A lone glutamine sits among the methionine, alanines and leucine of a helical stretch on the target, a fatty acid-binding protein-like molecule from Psoroptidia mites. The binder is a nanobody that covers this stretch and a neighbouring loop.

Target sequence: MAQVIPNDERFFGKFKLISSDNFDAFLKEIGVGFMQRKAANLASPDLELIKEEDGWTTIKVKTPIKNVVNRFKLGEFFQETRVDGKVCKSKVTFEPPNKFIQMQWDDNLEIKYVREFVDNKINVTSTCNGVECLRVYERADK

Starting nanobody: QVQLVETGGGLVQPGGSLRLSCTASGFTVIDYVMTWYRQAPGKQRELVAVIAPRTRRTNYTDSVRGRFTISRDNTKNMVYLQMNSLKPEDTAVYYCNVWLSDSWGQGTQVTVSS

Predicted starting complex, target first:
């Protein structure tokens, strides 16, 4: 049964990373190597969330060579590539009134991302094997 | 079109120095995490140095820390790797790139041998 993202503009637009807590420990827990973790900790990628037609949602991370673009429908599996190049299976569900829960799997791990939309911010809690990271994004398109 | 061209490699004795250069076109190096990788024969490509966008924050793998320095010249849109106190184990093809890019240049060969 397909879920539909609520027609609520607060869930879409452009956001920039404004804080990051425990990200290195989280990346280490999911198996990201030392230098890739250092590179990731130096990056401050912008996010763009776009409501597409037919229930698709697009997340863009801009790079100079290509945008990293993931498209999904709520409740349906999709593939994505992790920062260390590992291909993972993901599924996103909506928890009313304001949370999107992403489950992500590879052969060895189960990873959870909870994106909570509060005011002009997204609080992203990432968890694997009890290791938790909080990254906060702030709306940048107004 | 995005291009990365690495130069400055060569044959050098142990203890010597080389400066590698990376000329970037199609994008502005100051806006991205820029990297140097190396690949020795029969080995996987290894990320050895990174530099933050807009700042001079850097990081290095332990095997090169204190010997290698990544830097950039924003006016020339170039990235450099200064390599000092070179060792035979530094022998590899060196590549620059934007972090997470899967588009590679030709690289530049560094050979450290007596």
């Amino acid at each position: 049964m397909a879920q539909v993202i609520p027609n609520d503009e607060r869930f879409f637009g452009k956001f920039k990373l404004i804080s990051s807590d425990n990200f290195d420990a989280f990346l280490k827990e999911i198996g990201v190597g030392f230098m890739q973790r250092k590179a990731a900790n130096l990056a401050s990628p912008d996010l763009e969330l776009i409501k597409e037609e037919d229930g698709w949602t697009t997340i863009k991370v801009k790079t100079p060579i290509k945008n990293v673009v993931n498209r999904f429908k709520l409740g349906e599996f999709f593939q994505e590539t992790r920062v260390d190049g590992k291909v993972c299976k993901s599924k996103v569900t909506f928890e009313p009134p304001n949370k999107f829960i992403q489950m992500q799997w590879d052969d060895n791990l189960e990873i959870k991302y909870v994106r909570e939309f509060v005011d002009n911010k997204i609080n992203v809690t990432s968890t694997c094997n009890g290791v938790e990271c909080l990254r906060v994004y702030e709306r940048a398109d107004k | 079109q995005v291009q990365l061209v690495e130069t400055g490699g060569g044959l050098v004795q142990p203890g010597g120095s080389l400066r590698l250069s990376c000329t970037a076109s199609g994008f502005t190096v100051i806006d991205y995490v820029m990297t140097w990788y190396r690949q020795a024969p029969g080995k996987q490509r290894e990320l050895v140095a990174v530099i933050a966008p807009r700042t001079r924050r850097t990081n290095y793998t332990d095997s090169v820390r204190g010997r290698f320095t990544i830097s950039r010249d924003n006016t020339k849109n170039m990235v450099y790797l200064q390599m000092n106190s070179l060792k035979p184990e530094d022998t590899a093809v060196y590549y620059c790139n934007v972090w997470l890019s899967d588009s590679w240049g030709q690289g530049t060969q560094v050979t450290v041998s007596s």

Every structure and outcome here comes from a prediction model, with nothing measured at the bench. Numbering runs sequentially along each chain, without an antibody scheme.

At the start, the binder's CDR2 and nearby framework cover the target's helical Met35, Lys38 and Leu42. CDR1 and CDR3 reach both the helical stretch and the target's loop at Pro64, Ile65 and Lys66. All substitutions are in the binder, and each step is compared with the working design, the best so far.

Problem: What do Thr28Lys in CDR1 and Arg57Thr in CDR2 do to the starting design?

Solution: The pair scores above it and becomes the working design. Position 28 has no steady contact before or after, and Thr57 rests against the target's Leu42 as arginine did. A short, uncharged side chain may suit that leucine, but the contacts do not explain the gain.

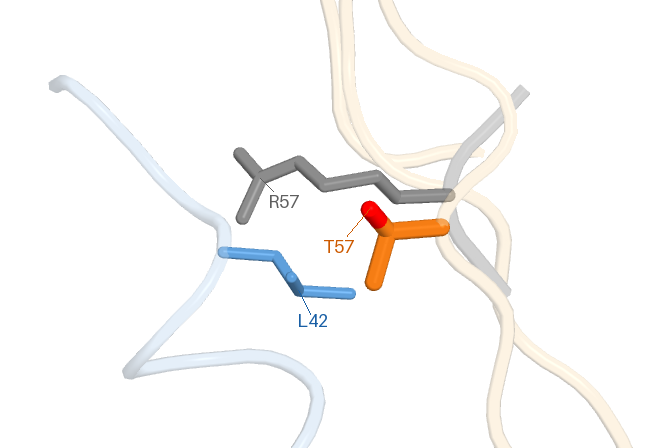
Arg57Thr beside target Leu42, with the old side chain gray, the new one orange and target residues blue. These views use one predicted model apiece and draw its polar contacts as dashes; the description keeps to bonds found in a majority of the models.

Problem: How does the design fare with Tyr32Gln in CDR1 and Leu100Ile in CDR3?

Solution: It scores far below the working design, and the model cannot place it reliably. Tyr32 lay against the target's Thr63 and Pro64, and Leu100 against its Val83. Glutamine gives up a ring that suits proline, while isoleucine branches closer to the backbone; either could spoil the fit.

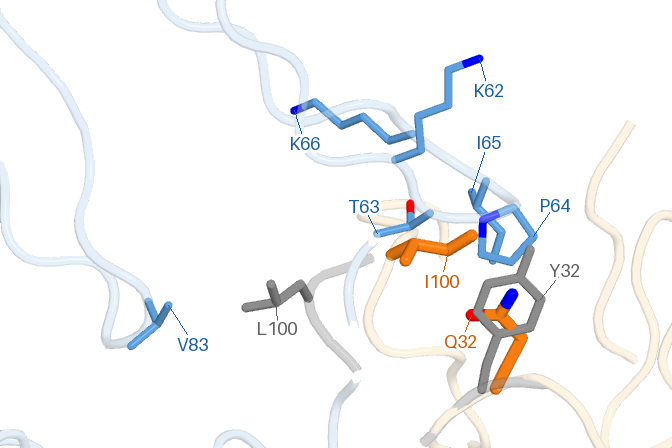
Tyr32Gln and Leu100Ile with target Thr63, Pro64 and Val83.

Problem: What follows from Val33Thr in CDR1 and Ser103Asn in CDR3?

Solution: The result falls far below the working design. Val33 nestled against the target's Ala39, Leu42 and Ala43, which threonine only grazes. Position 103 stays marginal to the target's Ile65. Swapping a methyl for a hydroxyl on a nonpolar patch is the likelier cost, despite new packing by the binder's Phe27 and Val50.

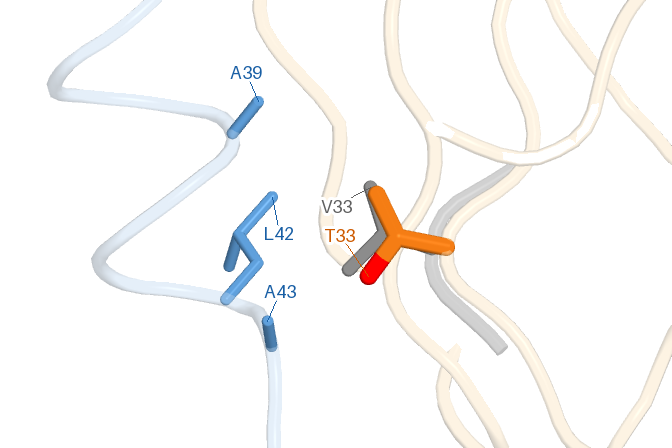
Val33Thr with target Ala39, Leu42 and Ala43.

Problem: Where do Asn97Asp and Leu100Ile, both in CDR3, leave the design?

Solution: They leave it far below the working design, with no dependable binding arrangement. Asn97 only brushed the target's Ile65, so aspartate may bring an unpaired charge near a hydrophobic surface. Leu100Ile again alters the side chain that met the target's Val83, and the two effects cannot be separated.

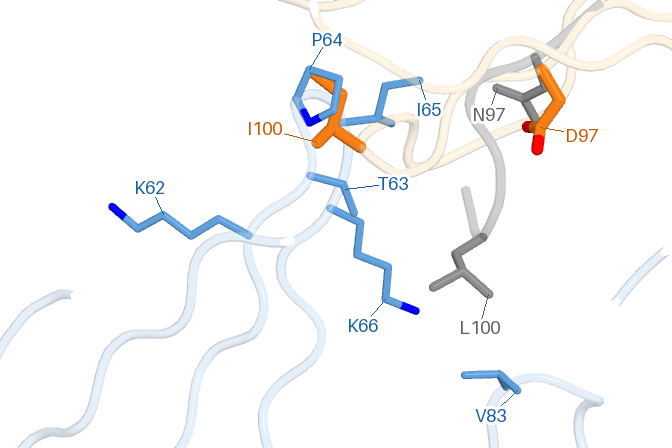
Asn97Asp and Leu100Ile with target Ile65 and Val83.

Problem: What happens with Pro53Tyr in CDR2 and Leu100Asn in CDR3?

Solution: This variant scores far below the working design. Where proline skimmed the target's Leu42, Tyr53 packs against Leu42 and Ser44 and hydrogen-bonds to the serine. Asn100, however, only skirts the target's Val61, Thr63, Val68 and Val83. Losing leucine's hydrophobic contact, or proline's rigidity, may outweigh the new bond.

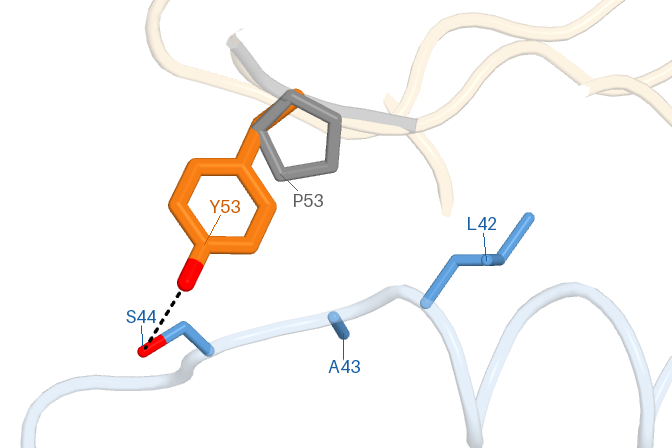
Pro53Tyr with target Leu42, Ala43 and Ser44.

Problem: How does CDR3 respond to Trp99Met and Ser101Ile?

Solution: The score lands far below the working design's, and the complex becomes uncertain. Trp99 hydrogen-bonded to the target's Gln36 and covered Ala39, Ala40, Ala43 and Val83. Methionine offers neither the ring nor its hydrogen-bond donor. Isoleucine may also be too bulky where Ser101 met the target's Ile65.

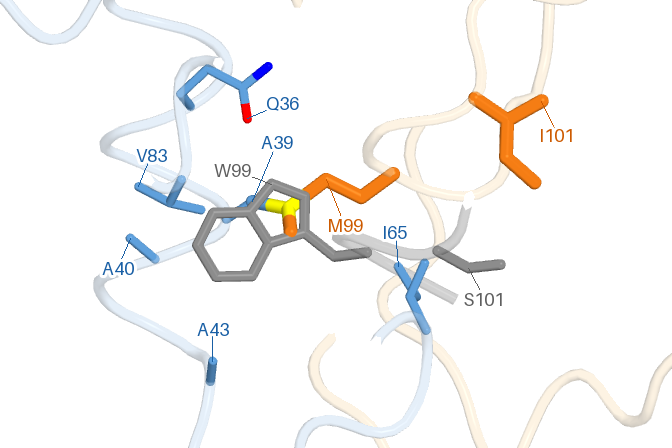
Trp99Met and Ser101Ile with target Gln36, Ala39, Ala40, Ala43, Ile65 and Val83.

Problem: What comes of pairing Pro53Ala in CDR2 with Asn97Asp in CDR3?

Solution: The pair scores far below the working design and yields no trustworthy placement. Pro53 and Asn97 made only glancing contact with the target's Leu42 and Ile65, respectively, so lost packing explains little. Both may instead help shape their own loops.

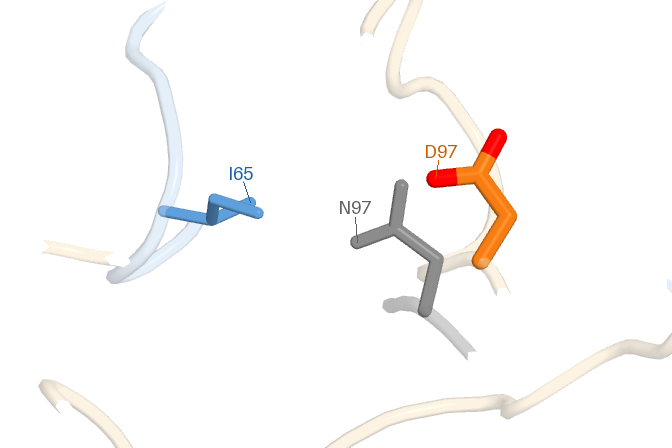
Asn97Asp beside target Ile65.

Problem: How do Val33Leu in CDR1 and Trp99Phe in CDR3 compare?

Solution: Together they score below the working design. Leu33 keeps the target's Ala39 and Leu42 but loses Ala43. Phe99 packs against the target's Gln36, Ala39, Ile65 and Val83, yet its ring cannot hydrogen-bond to the glutamine. New backbone hydrogen bonds, from Leu33 to the target's Pro64 and from Phe99 to its Lys66, apparently do not compensate.

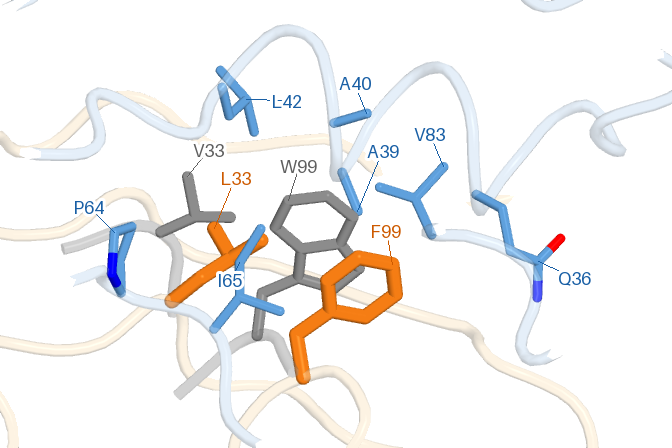
Val33Leu and Trp99Phe with target Gln36, Ala39, Leu42, Pro64 and Ile65.

Problem: What is the effect of Tyr32Leu in CDR1 and Ile51Val in CDR2?

Solution: The variant comes in below the working design. Leu32 retains the target's Pro64 but loses Thr63, and position 51 remains peripheral to its Leu42. The binder's Val98 also loses Pro64, while Phe27 gains Ile65. Leucine probably covers this loop less well than a flat ring.

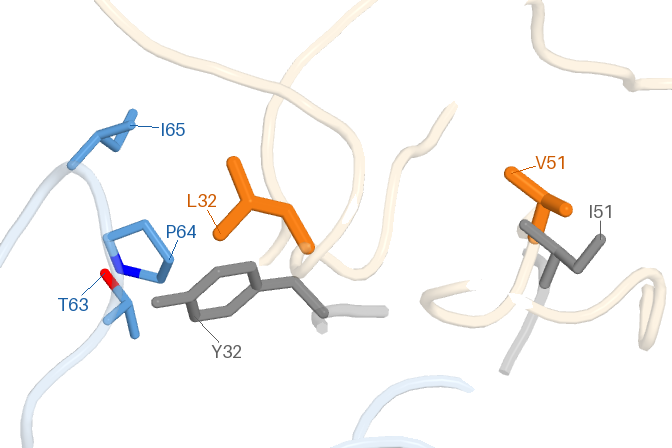
Tyr32Leu and Ile51Val with target Thr63, Pro64 and Ile65.

Problem: What do Tyr32Met in CDR1 and Ala52Val in CDR2 bring?

Solution: They bring a score far below the working design's, without a credible docked structure. Flexible methionine replaces the ring that lay on the target's Thr63 and Pro64. Ala52 already touched the target's Leu42, so valine's two extra methyl groups may crowd it.

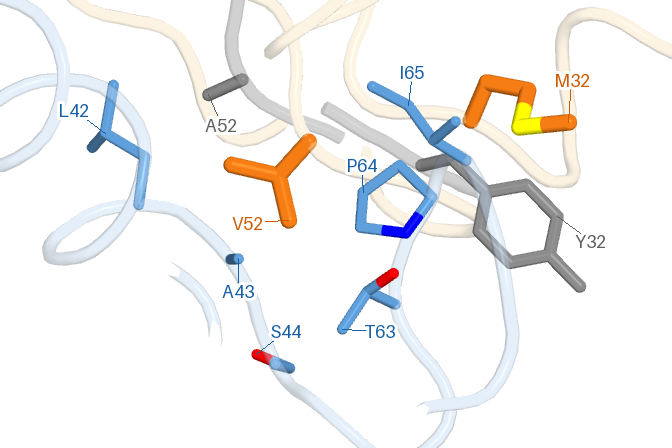
Tyr32Met and Ala52Val with target Leu42, Thr63 and Pro64.

Problem: How does Ile51Val in CDR2 fare alongside Val98Pro in CDR3?

Solution: The pair scores about level with the working design and is not kept. Val51, like isoleucine, hardly reaches the target's Leu42. Val98 packed against the target's Pro64 and Ile65, whereas proline only brushes Pro64, so that packing seems dispensable. The tolerance of Ile51Val here points to Tyr32Leu as the earlier liability.

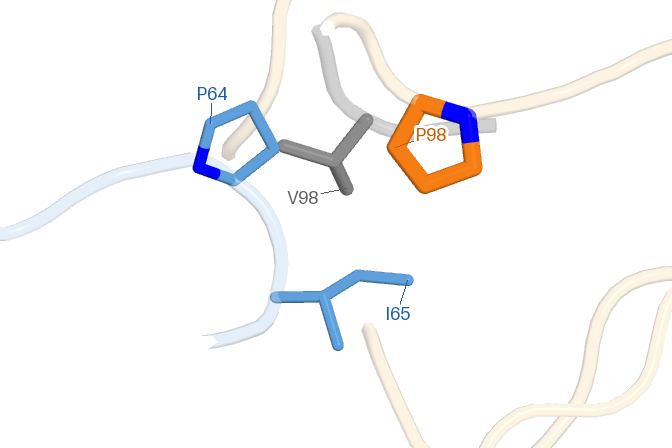
Val98Pro with target Pro64 and Ile65.

Problem: What results from Trp99Tyr and Asp102Gly in CDR3?

Solution: This variant scores above the working design and takes its place. Tyr99 gives up the target's Ala43 and Val83 but keeps Ala39 and Ala40, and it hydrogen-bonds to the backbone of Gln36 as well as its side chain. Gly102 forfeits aspartate's salt bridge to the target's Lys66. Elsewhere, the binder's Leu4 and Phe27 gain the target's Ile65, and Leu100 gains Pro45. The added bond and a more flexible loop may let the binder settle closer, though neither substitution can be credited alone.

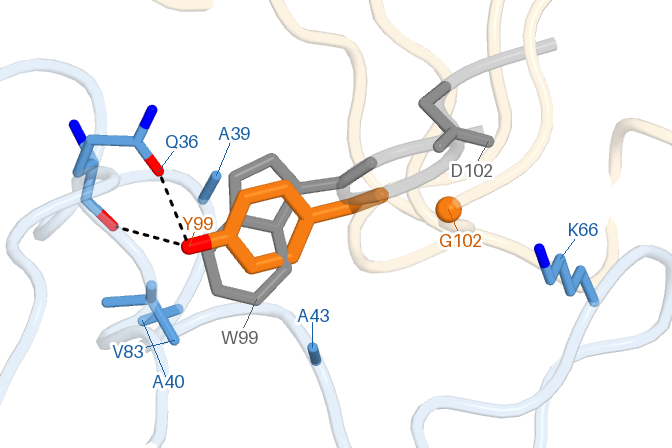
Trp99Tyr and Asp102Gly with target Gln36, Ala39, Ala40 and Lys66.

Problem: Where does the design stand with Phe27Tyr in CDR1 and Tyr99Ile in CDR3?

Solution: It stands far below the working design, its position on the target unresolved. Isoleucine cannot reproduce tyrosine's hydrogen bonds to the target's Gln36. Tyr27 also adds a hydroxyl to a ring that lay against the target's nonpolar Pro64 and Ile65.

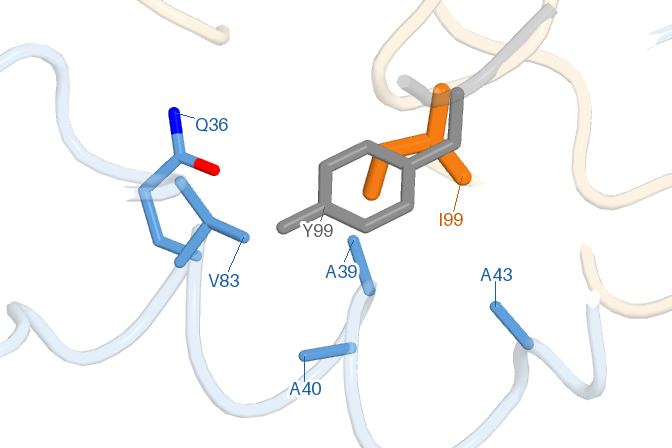
Tyr99Ile with target Gln36, Ala39 and Ala40.

Problem: What happens when Tyr32Leu in CDR1 accompanies Gly102Leu in CDR3?

Solution: The combination scores below the working design. Leu32 meets the target's Pro64 as tyrosine did, and the binder's Val2 now reaches it too. Leu102 adds bulk but only grazes the target's Lys66 and Asn67. The contacts show no clear loss, so the missing ring or glycine's lost flexibility may be responsible.

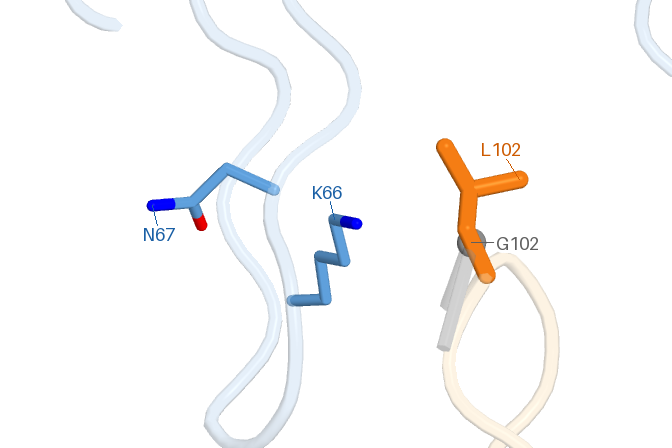
Gly102Leu with target Lys66 and Asn67.

Problem: How do Tyr99Arg and Ser101Gly in CDR3 perform?

Solution: They score far below the working design, and no reliable complex emerges. Arginine can donate hydrogen bonds, but its charge probably suits the target's Ala39 and Ala40 poorly. Glycine also removes the side chain that touched the target's Ile65.

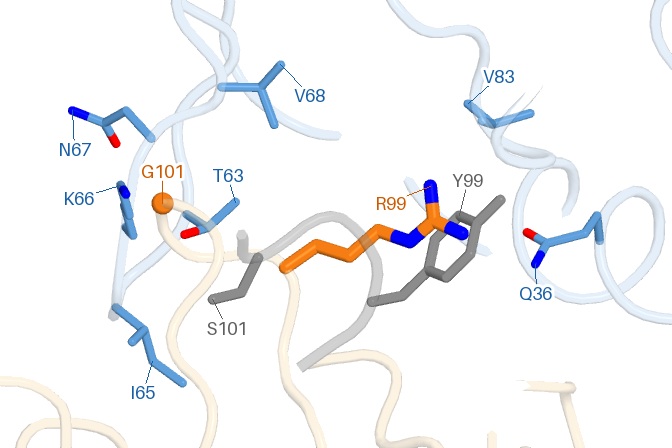
Tyr99Arg and Ser101Gly with target Gln36, Ile65 and Val83.

Problem: What follows from Ala52Val in CDR2 with Tyr99His in CDR3?

Solution: The score drops far below the working design's, and the placement is doubtful. Histidine is aromatic and polar, but may be too short to bond with the target's Gln36 as tyrosine did. Valine again risks crowding the target's Leu42.

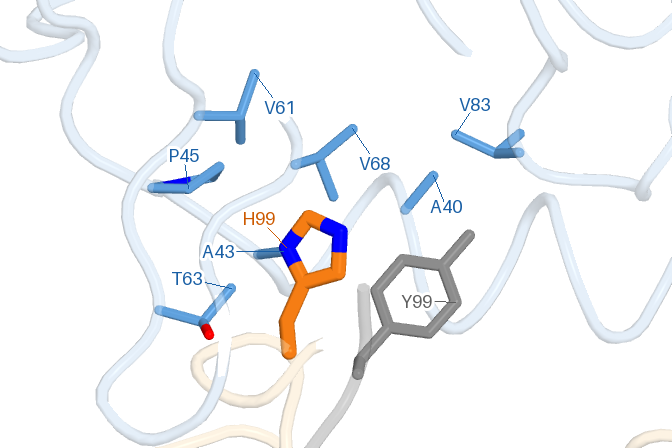
Tyr99His with target Ala40, Ala43 and Val83.

Problem: What do Tyr99Lys and Ser103Gly do in CDR3?

Solution: The variant scores far below the working design and docks differently. Lys99 leaves the target's Gln36, Ala39 and Ala40, instead hydrogen-bonding to the backbone of Val87 and lying against Asp107. Gly103 has no lasting contact, whereas serine touched the target's Lys66. A charged side chain again seems a poor match for the helical patch.

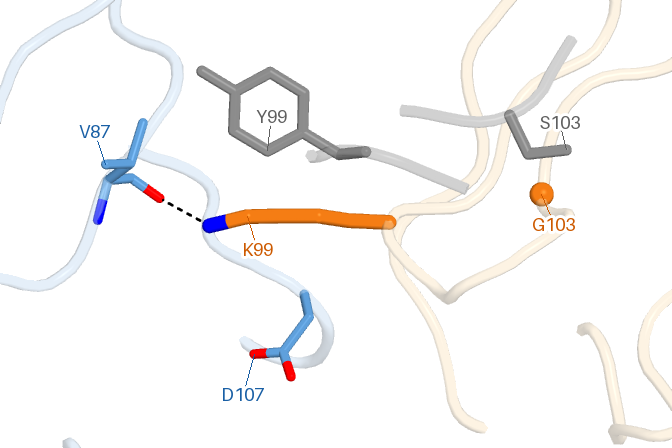
Tyr99Lys and Ser103Gly with target Val87 and Asp107.

The best design overall carries Thr28Lys, Arg57Thr, Trp99Tyr and Asp102Gly. It scores far above the start, and its interface is predicted with confidence.

Final nanobody: QVQLVETGGGLVQPGGSLRLSCTASGFKVIDYVMTWYRQAPGKQRELVAVIAPRTRTTNYTDSVRGRFTISRDNTKNMVYLQMNSLKPEDTAVYYCNVYLSGSWGQGTQVTVSS

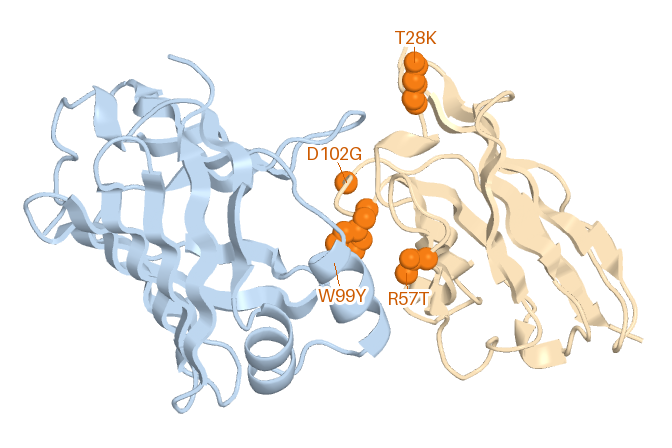
The final complex, with the target pale blue, the binder pale orange and the side chains that differ from the start as orange spheres.

Because substitutions came in pairs, the preferences at single positions are inferences. Most clearly, the predictions favor a large aromatic residue at binder position 99 that covers the target's Ala39 and Ala40 and hydrogen-bonds to its Gln36. Tyrosine and tryptophan do both, and every variant with another residue there scores lower.

Against the target's Ala39, Leu42 and Ala43, the predictions favor compact nonpolar side chains, as in the binder's Val33 and Ala52. The target's Pro64 and Ile65 suit the rings of Phe27 and Tyr32, and its Pro45 and Val83 suit Leu100. The binder's Leu47, Val50 and Thr61 cover the target's Met35, though these positions are untested.

The predictions argue against a charge at binder position 97 or 99, polar replacements at 33 or 100, added bulk at 52, and giving up Tyr32, Pro53 or Ser101. They do not require a salt bridge to the target's Lys66. Overall they favor close nonpolar packing across helix and loop, with hydrogen bonds directed at the target's Gln36.